The binder covers the face of a target helix, along with a neighbouring strand and several loops, on a RidA family protein from Alphaproteobacteria. It is a 68-residue minibinder that approaches this surface with three strands and their connecting loops. All structures and changes in binding described here come from computation, not experiment.

Target sequence: MADIRRIDITQPPGPRMSRCVVRGDTVYLCGLTAGDTSQDIKGQTTQILERIDHYLREAGTSKSNLLIANLWIKDMALFRDMNSVWNEWVDPQNPPARACVRADLARPEVLVEIMVTAAK

Starting binder: RKKFSRVEISVDLKTNKKTGKPEYVVPVFLPSDDEEGHEDYKKLVVDAEKNPLTEAQLKALAKREFGL

Co-folded model of the target and the binder:
Amino acid sequence: MADIRRIDITQPPGPRMSRCVVRGDTVYLCGLTAGDTSQDIKGQTTQILERIDHYLREAGTSKSNLLIANLWIKDMALFRDMNSVWNEWVDPQNPPARACVRADLARPEVLVEIMVTAAK
Amino acid sequence: RKKFSRVEISVDLKTNKKTGKPEYVVPVFLPSDDEEGHEDYKKLVVDAEKNPLTEAQLKALAKREFGL
Repeated sequence: MADIRRIDITQPPGPRMSRCVVRGDTVYLCGLTAGDTSQDIKGQTTQILERIDHYLREAGTSKSNLLIANLWIKDMALFRDMNSVWNEWVDPQNPPARACVRADLARPEVLVEIMVTAAK
Repeated sequence: RKKFSRVEISVDLKTNKKTGKPEYVVPVFLPSDDEEGHEDYKKLVVDAEKNPLTEAQLKALAKREFGL
């Protein structure tokens, strides 16, 4: 039975969840949003991608091992600018399978949320 | 009023695209346990050629710079 490792378990009054879960050769990150939502879509995307790099490293992997990325964006008018940051960040030889859809997010100032899965 | 239950600090070595010079980029996230879910974000950028620091030293510098 593969061990499950949980990195950064959150607690009440917020939700109980793991920000990163490692099982066997697979790494699952929670949906991540920017810490400073006063920034525009490019700033918020940059913050999320830095946070993804942090957790992938904590799990012992990297963005070159991404499998899946799910993106929720507040307004499709932001899509081109978000993609410009994404395209500069992603490993051009090893991009993940990706979905991006419009959604209302948890707070109005949150412009984008990204959840990824990676291999180890 | 806000309580930050943990600090997420990482250190990346990146090339500044405008200057071509290496920089340490040290993003700092402050996830919150409060009911409103308020978080914060700070970033330290350090010239890597002029400042040959270890990851531990850079994390300590960021904590000192941001009063953590």

Each mutant is compared with the baseline, the best design so far, which is initially the starting binder. Swaps are always in the binder, and target residues are identified as such.

What happens with P27K/D40Q, in the second and third strands?

Prediction: The mutant is expected to be a much weaker binder. P27 rests against target E50, while D40 only grazes target G35. Lysine might seem a good partner for that glutamate, but the mutant has no reliable modelled placement, and either swap could be responsible.

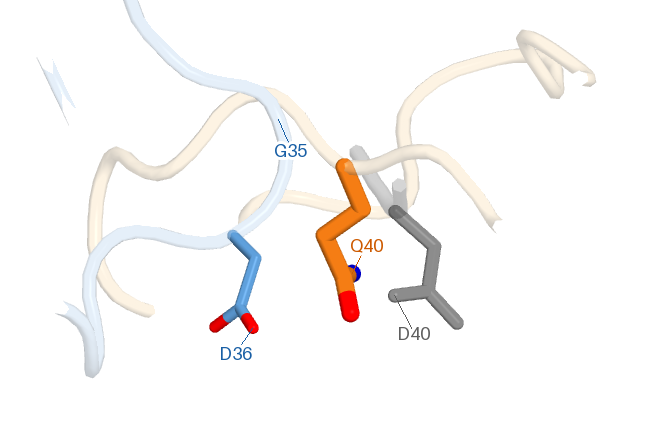
D40Q overlaid on the baseline pose near target G35 and D36, with the old side chain gray, the new one orange and target residues blue. Throughout, dashed lines are the polar contacts of just the one model drawn; the text goes by what most predictions agree on, which may be fewer bonds.

How does S10Q/Y41N, in the first and third strands, compare?

Prediction: Far weaker binding is expected, with no dependable pose. S10 lies at the fringe of target H54 and R57, whereas Y41 lies against target G35, D36 and Q47 and hydrogen-bonds to E50. Asparagine probably cannot replace both the ring's surface and its reach, though S10Q may contribute.

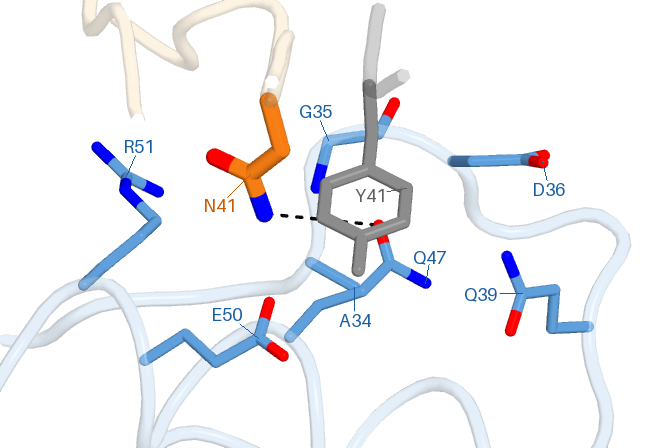
Y41N with target A34, G35, D36, Q47, E50 and R51.

What about P31L/K43R, in the second and third strands?

Prediction: Binding is expected to stay about the same. Leucine keeps proline's contact with target R19 and also reaches R51, while arginine preserves lysine's salt bridge to target E50. Binder E8 loses its bridge to target R19, so gains and losses may cancel. Neither swap is kept.

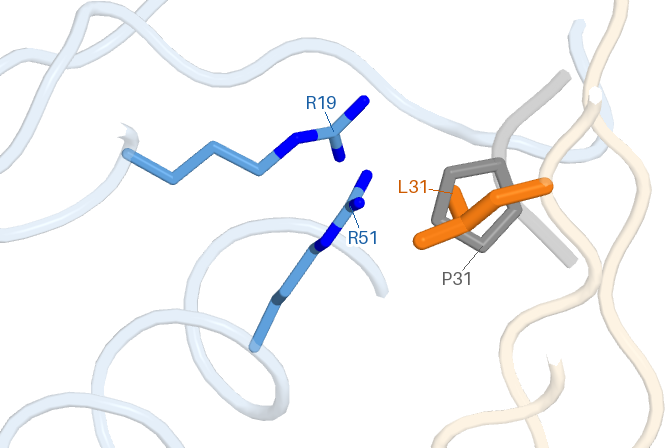
P31L beside target R19 and R51.

And if P31L is paired with a loop swap, as P31L/E35P?

Prediction: This one is expected to be a stronger binder, and it becomes the baseline. L31 still leans on target R19. Position 35 gives up its contact with target P13 and only brushes P15, M17, R19 and R107. Binder F29 gains packing against target E50 and H54, while binder E8 trades its salt bridges and its hydrogen bond to target Y55 for a bond to H54. Proline may help by stiffening the loop, but neither swap is tested alone.

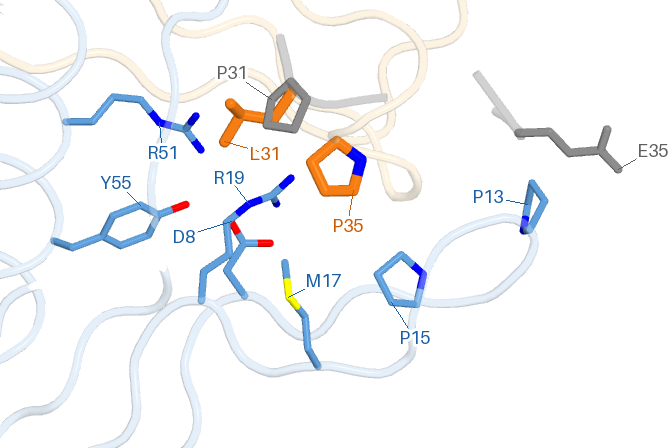
P31L/E35P among target D8, P13, P15, M17, R19, R51 and Y55.

What does E36M/E39I do in that same loop?

Prediction: We expect a weaker binder. Methionine retains the backbone hydrogen bond to target R107 and adds packing there. Isoleucine, however, exchanges E39's salt bridges to target R19 and R51 for contact with G35. Nonpolar packing seems a poor substitute for an acid between arginines.

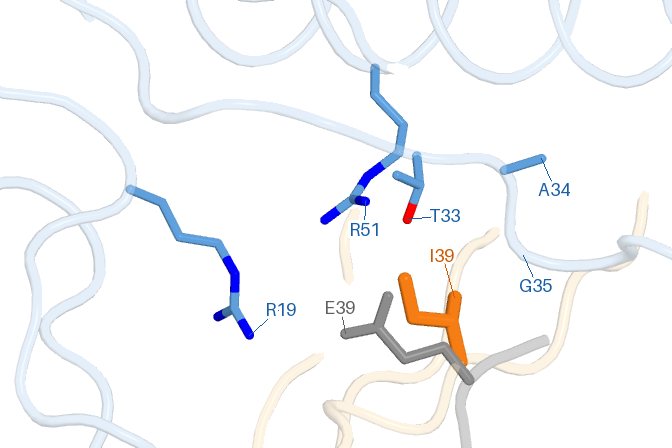
E39I near target R19, G35 and R51.

Where does E8D/Y41V, in the first and third strands, leave us?

Prediction: With a much weaker expected binder, whose placement is uncertain. E8 hydrogen-bonds to target H54 but sits near the acidic target D8 and E58; aspartate keeps that charge with less reach. Valine removes Y41's ring and the hydroxyl that bonds to target E50. Either loss could matter.

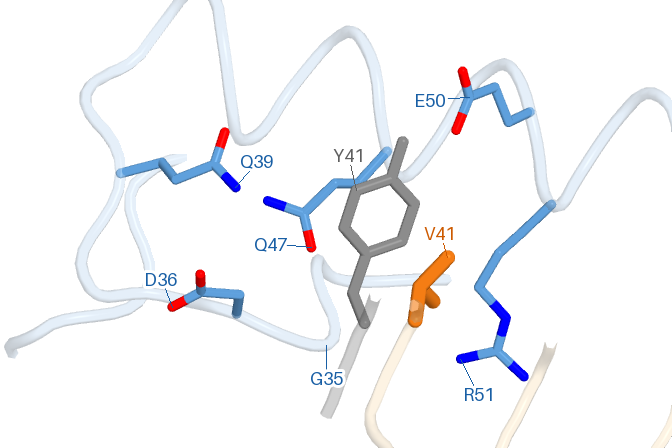
Y41V with target G35, D36, Q47, E50 and R51.

How does I9N/E39R, in the first strand and the loop, fare?

Prediction: Binding is expected to fall sharply, and no trustworthy pose emerges. I9 has little contact with target H54, though it may support its own strand. E39R puts a positive charge where the baseline pairs with target R19 and R51, making repulsion a likely cause.

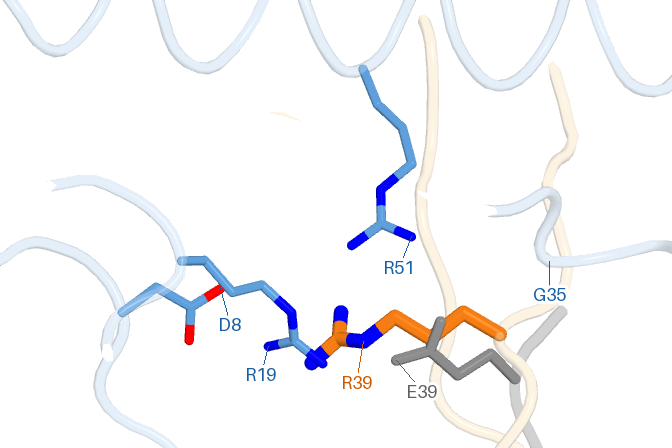
E39R superimposed on the baseline pose, near target D8, R19, G35 and R51.

What follows from S10E/F29L, in the first two strands?

Prediction: A far weaker binder is expected, without a settled position on the target. In the baseline, S10 hydrogen-bonds to target H54, and F29 spreads over target E50, R51 and H54. Leucine lacks that flat aromatic face, and glutamate adds bulk and charge in serine's place. Their effects cannot be separated.

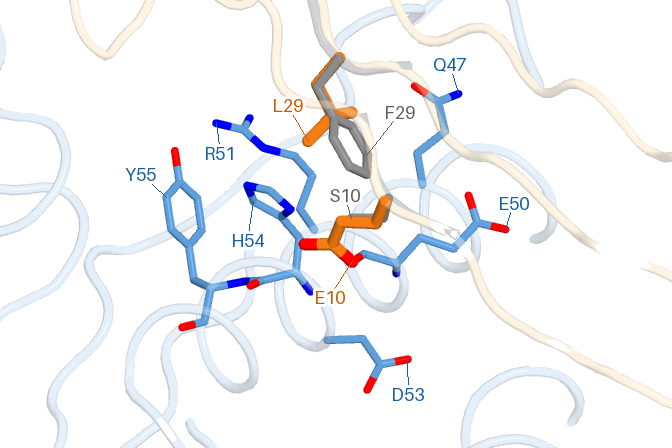
S10E/F29L laid over the baseline pose, with target Q47, E50, R51, D53, H54 and Y55.

What do the loop swaps K17H/E39T bring?

Prediction: The mutant is expected to bind much more weakly. K17's salt bridge to target E88 disappears, and the shorter, mostly neutral histidine finds no lasting partner. T39 hydrogen-bonds to the backbone of target G35 but forfeits the bridges to R19 and R51. Losing charge pairs at separate sites plausibly explains the large drop.

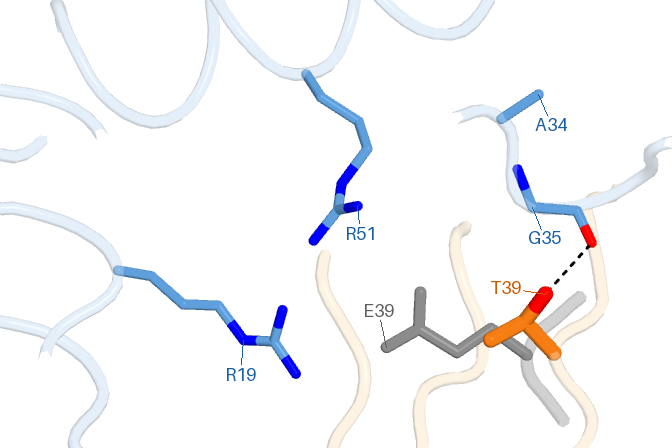
E39T beside target R19, A34, G35 and R51.

What is the effect of R6N/L31F, in the first two strands?

Prediction: Weaker binding is expected. R6 lies along target D8 and forms a salt bridge with it, whereas asparagine hardly reaches it. F31 contacts target R51 as well as R19, but binder S32 loses its backbone hydrogen bond to R19. The extra ring apparently does not offset these losses.

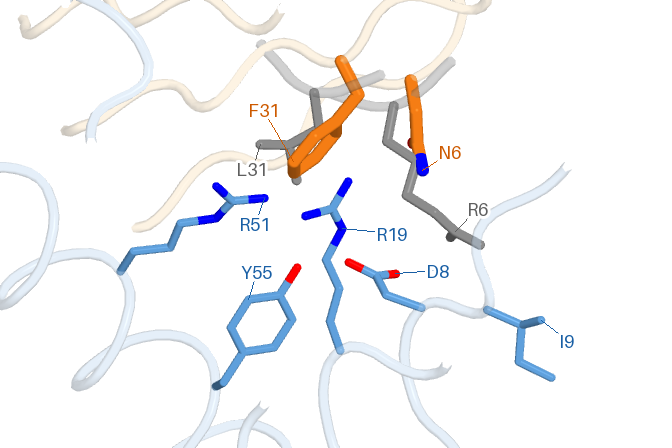
R6N/L31F with target D8, I9, R19, R51 and Y55.

How about V11D/P27R, also in the first two strands?

Prediction: This should be a much weaker binder, and its modelled pose is unreliable. V11 hydrogen-bonds to target R57 through its backbone, which needs no acidic side chain, and aspartate may unsettle the strand. As before, a long basic residue replaces P27 beside target E50, hinting that the compact proline fits better.

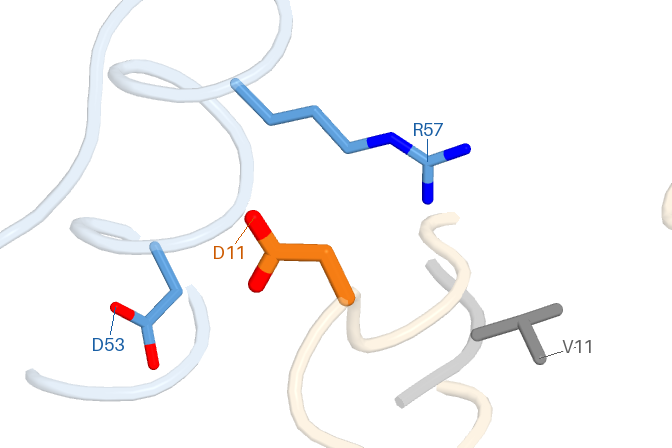
V11D overlaid on the baseline pose near target D53 and R57.

What changes with I9Q/S32R, in the first strand and the loop?

Prediction: The expectation is a weaker binder. Position 9 remains marginal to target H54. R32 loses serine's backbone hydrogen bond to target R19 and gains no stable contact, while binder E8 and S10 lose their bonds to target H54. A shifted backbone could account for this.

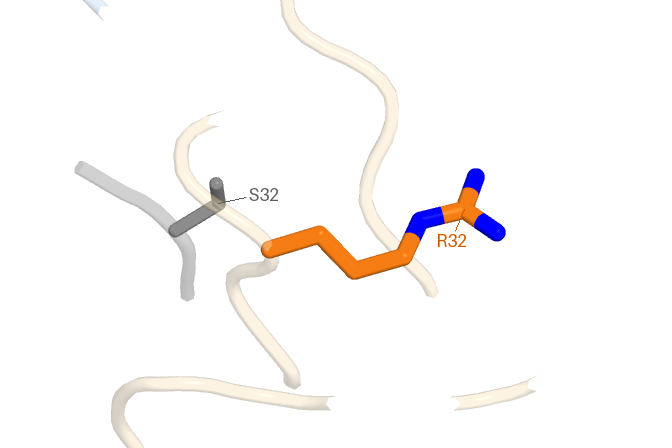
S32R, with no target residue near enough to be drawn.

What comes of K43M/E55D, in the third strand and the helix?

Prediction: Much weaker binding is expected, with no convincing pose. K43 forms a salt bridge with target E50, and E55 with target R57. Methionine removes the charge at one site, while aspartate shortens the reach at the other, so both pairings may suffer.

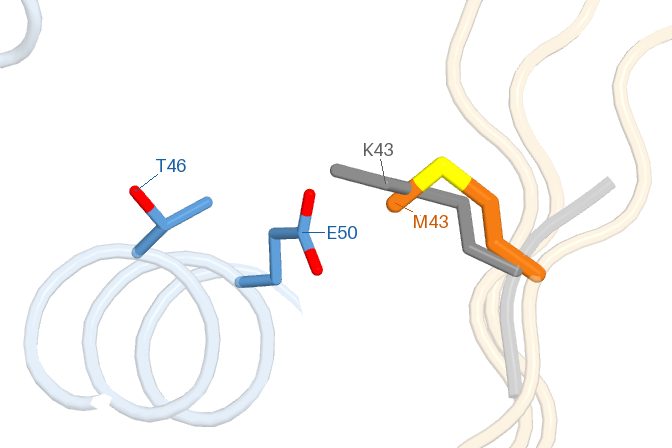
K43M near target T46 and E50.

How does the loop respond to E36Y/E39D?

Prediction: It is expected to yield a weaker binder. Y36 loses the backbone hydrogen bond to target R107. D39 is still negative, yet it settles against target G35 without bridging to R19 or R51. This suggests that glutamate's length matters along with its charge.

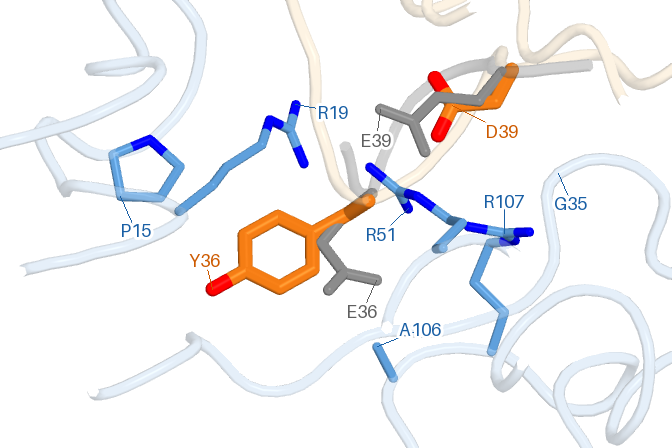
E36Y/E39D with target P15, R19, G35, R51, A106 and R107.

What should we make of E8T/E55Y, in the first strand and the helix?

Prediction: This mutant is expected to be a far weaker binder. Threonine removes the charge near target D8 and still touches H54, but loses the hydrogen bond to it. Tyrosine abandons E55's salt bridge to target R57. Binder D12 takes up that arginine, seemingly without making good the losses.

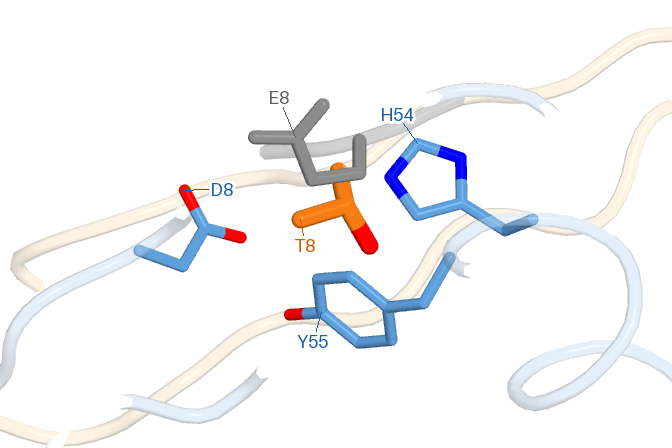
E8T beside target D8, H54 and Y55.

And I9V/E39G, in the first strand and the loop?

Prediction: A weaker binder is the expected result. Valine, like isoleucine, only skims target H54. Glycine has no side chain to reach target R19 and R51, and may also loosen the loop. Binder E8 picks up a bridge to R51, which apparently cannot replace those made by E39.

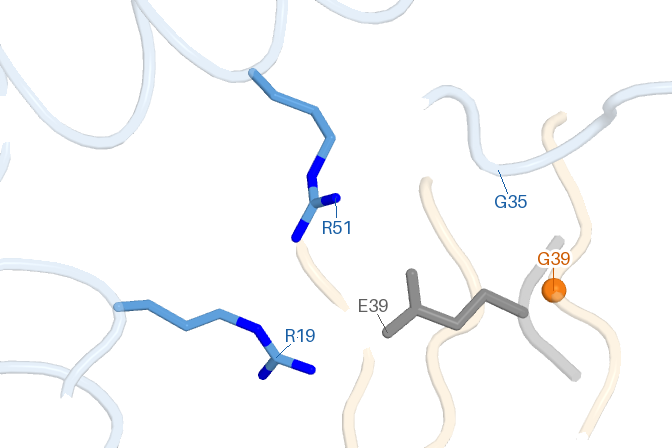
E39G near target R19, G35 and R51.

What happens with the adjacent loop swaps S32N/D33P?

Prediction: We expect weaker binding. N32 keeps the backbone hydrogen bond to target R19. Where D33 lies against target T10 and Q11, proline keeps the Q11 contact and adds a backbone hydrogen bond there. Binder D34 also gains contacts with target P13 and G14, so the contacts do not explain the decline.

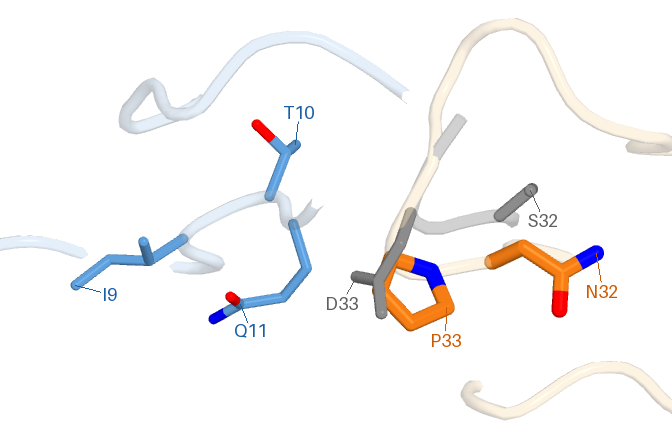
S32N/D33P with target I9, T10 and Q11.

What does S5T/E8N do in the first strand?

Prediction: It is expected to make a stronger binder, and both swaps are kept. Position 5 has no persistent target contact before or after. N8 sheds the negative charge near target D8 and E58, keeps its hydrogen bond to H54, and adds bonds to target D8 and Y55. An amide both donates and accepts hydrogen bonds, which plausibly suits this mixed site, although S5T may also contribute.

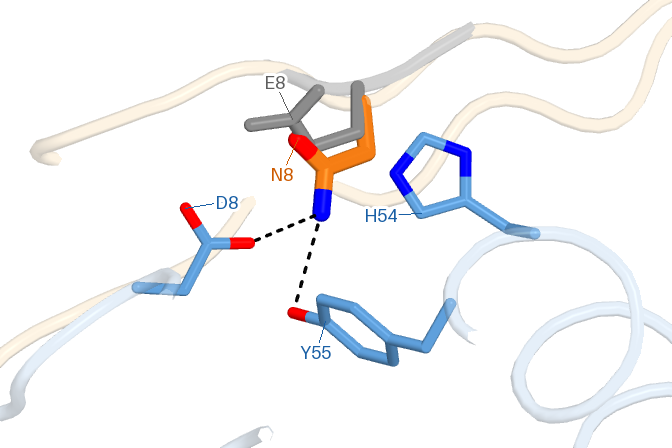
E8N beside target D8, H54 and Y55.

The best design overall is therefore S5T/E8N/P31L/E35P. It is expected to be a much stronger binder than the starting design, and its interface is modelled with confidence.

Final binder: RKKFTRVNISVDLKTNKKTGKPEYVVPVFLLSDDPEGHEDYKKLVVDAEKNPLTEAQLKALAKREFGL

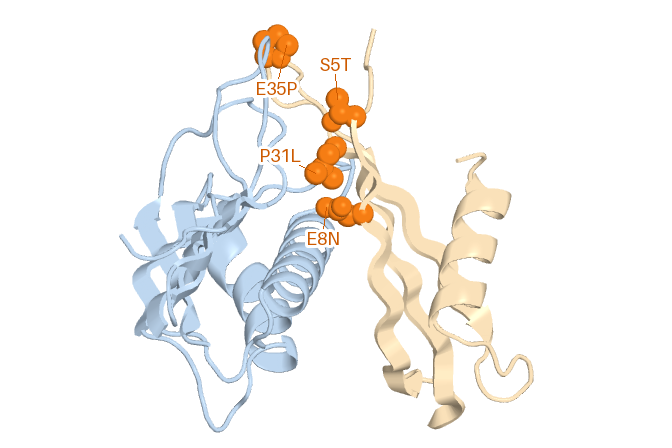
The final complex, with the target pale blue, the binder pale orange and side chains that differ from the start as orange spheres.

So what does this target want from a binder? Because the swaps come in pairs, each preference is an inference. The predictions favor charged side chains long enough to meet their partners: binder E39 for target R19 and R51, R6 for target D8, K17 for target E88, lysine or arginine at 43 for target E50, and E55 for target R57. The evidence is fullest at 39, where every replacement tried, even aspartate, accompanies weaker predicted binding.

They also favor aromatic F29 and Y41, with compact P27, over the target helix around Q47, E50 and R51. Near target H54, they favor a small hydroxyl at binder position 10 and a neutral amide at 8, which also reaches target D8 and Y55. L31 and P35 are favored together, with S32, D33 and E36 retained for the loop's backbone hydrogen bonds. The changes to avoid are shrinking the aromatics, shortening or neutralizing the salt-bridging residues, and placing long basic side chains at binder positions 27, 32 or 39.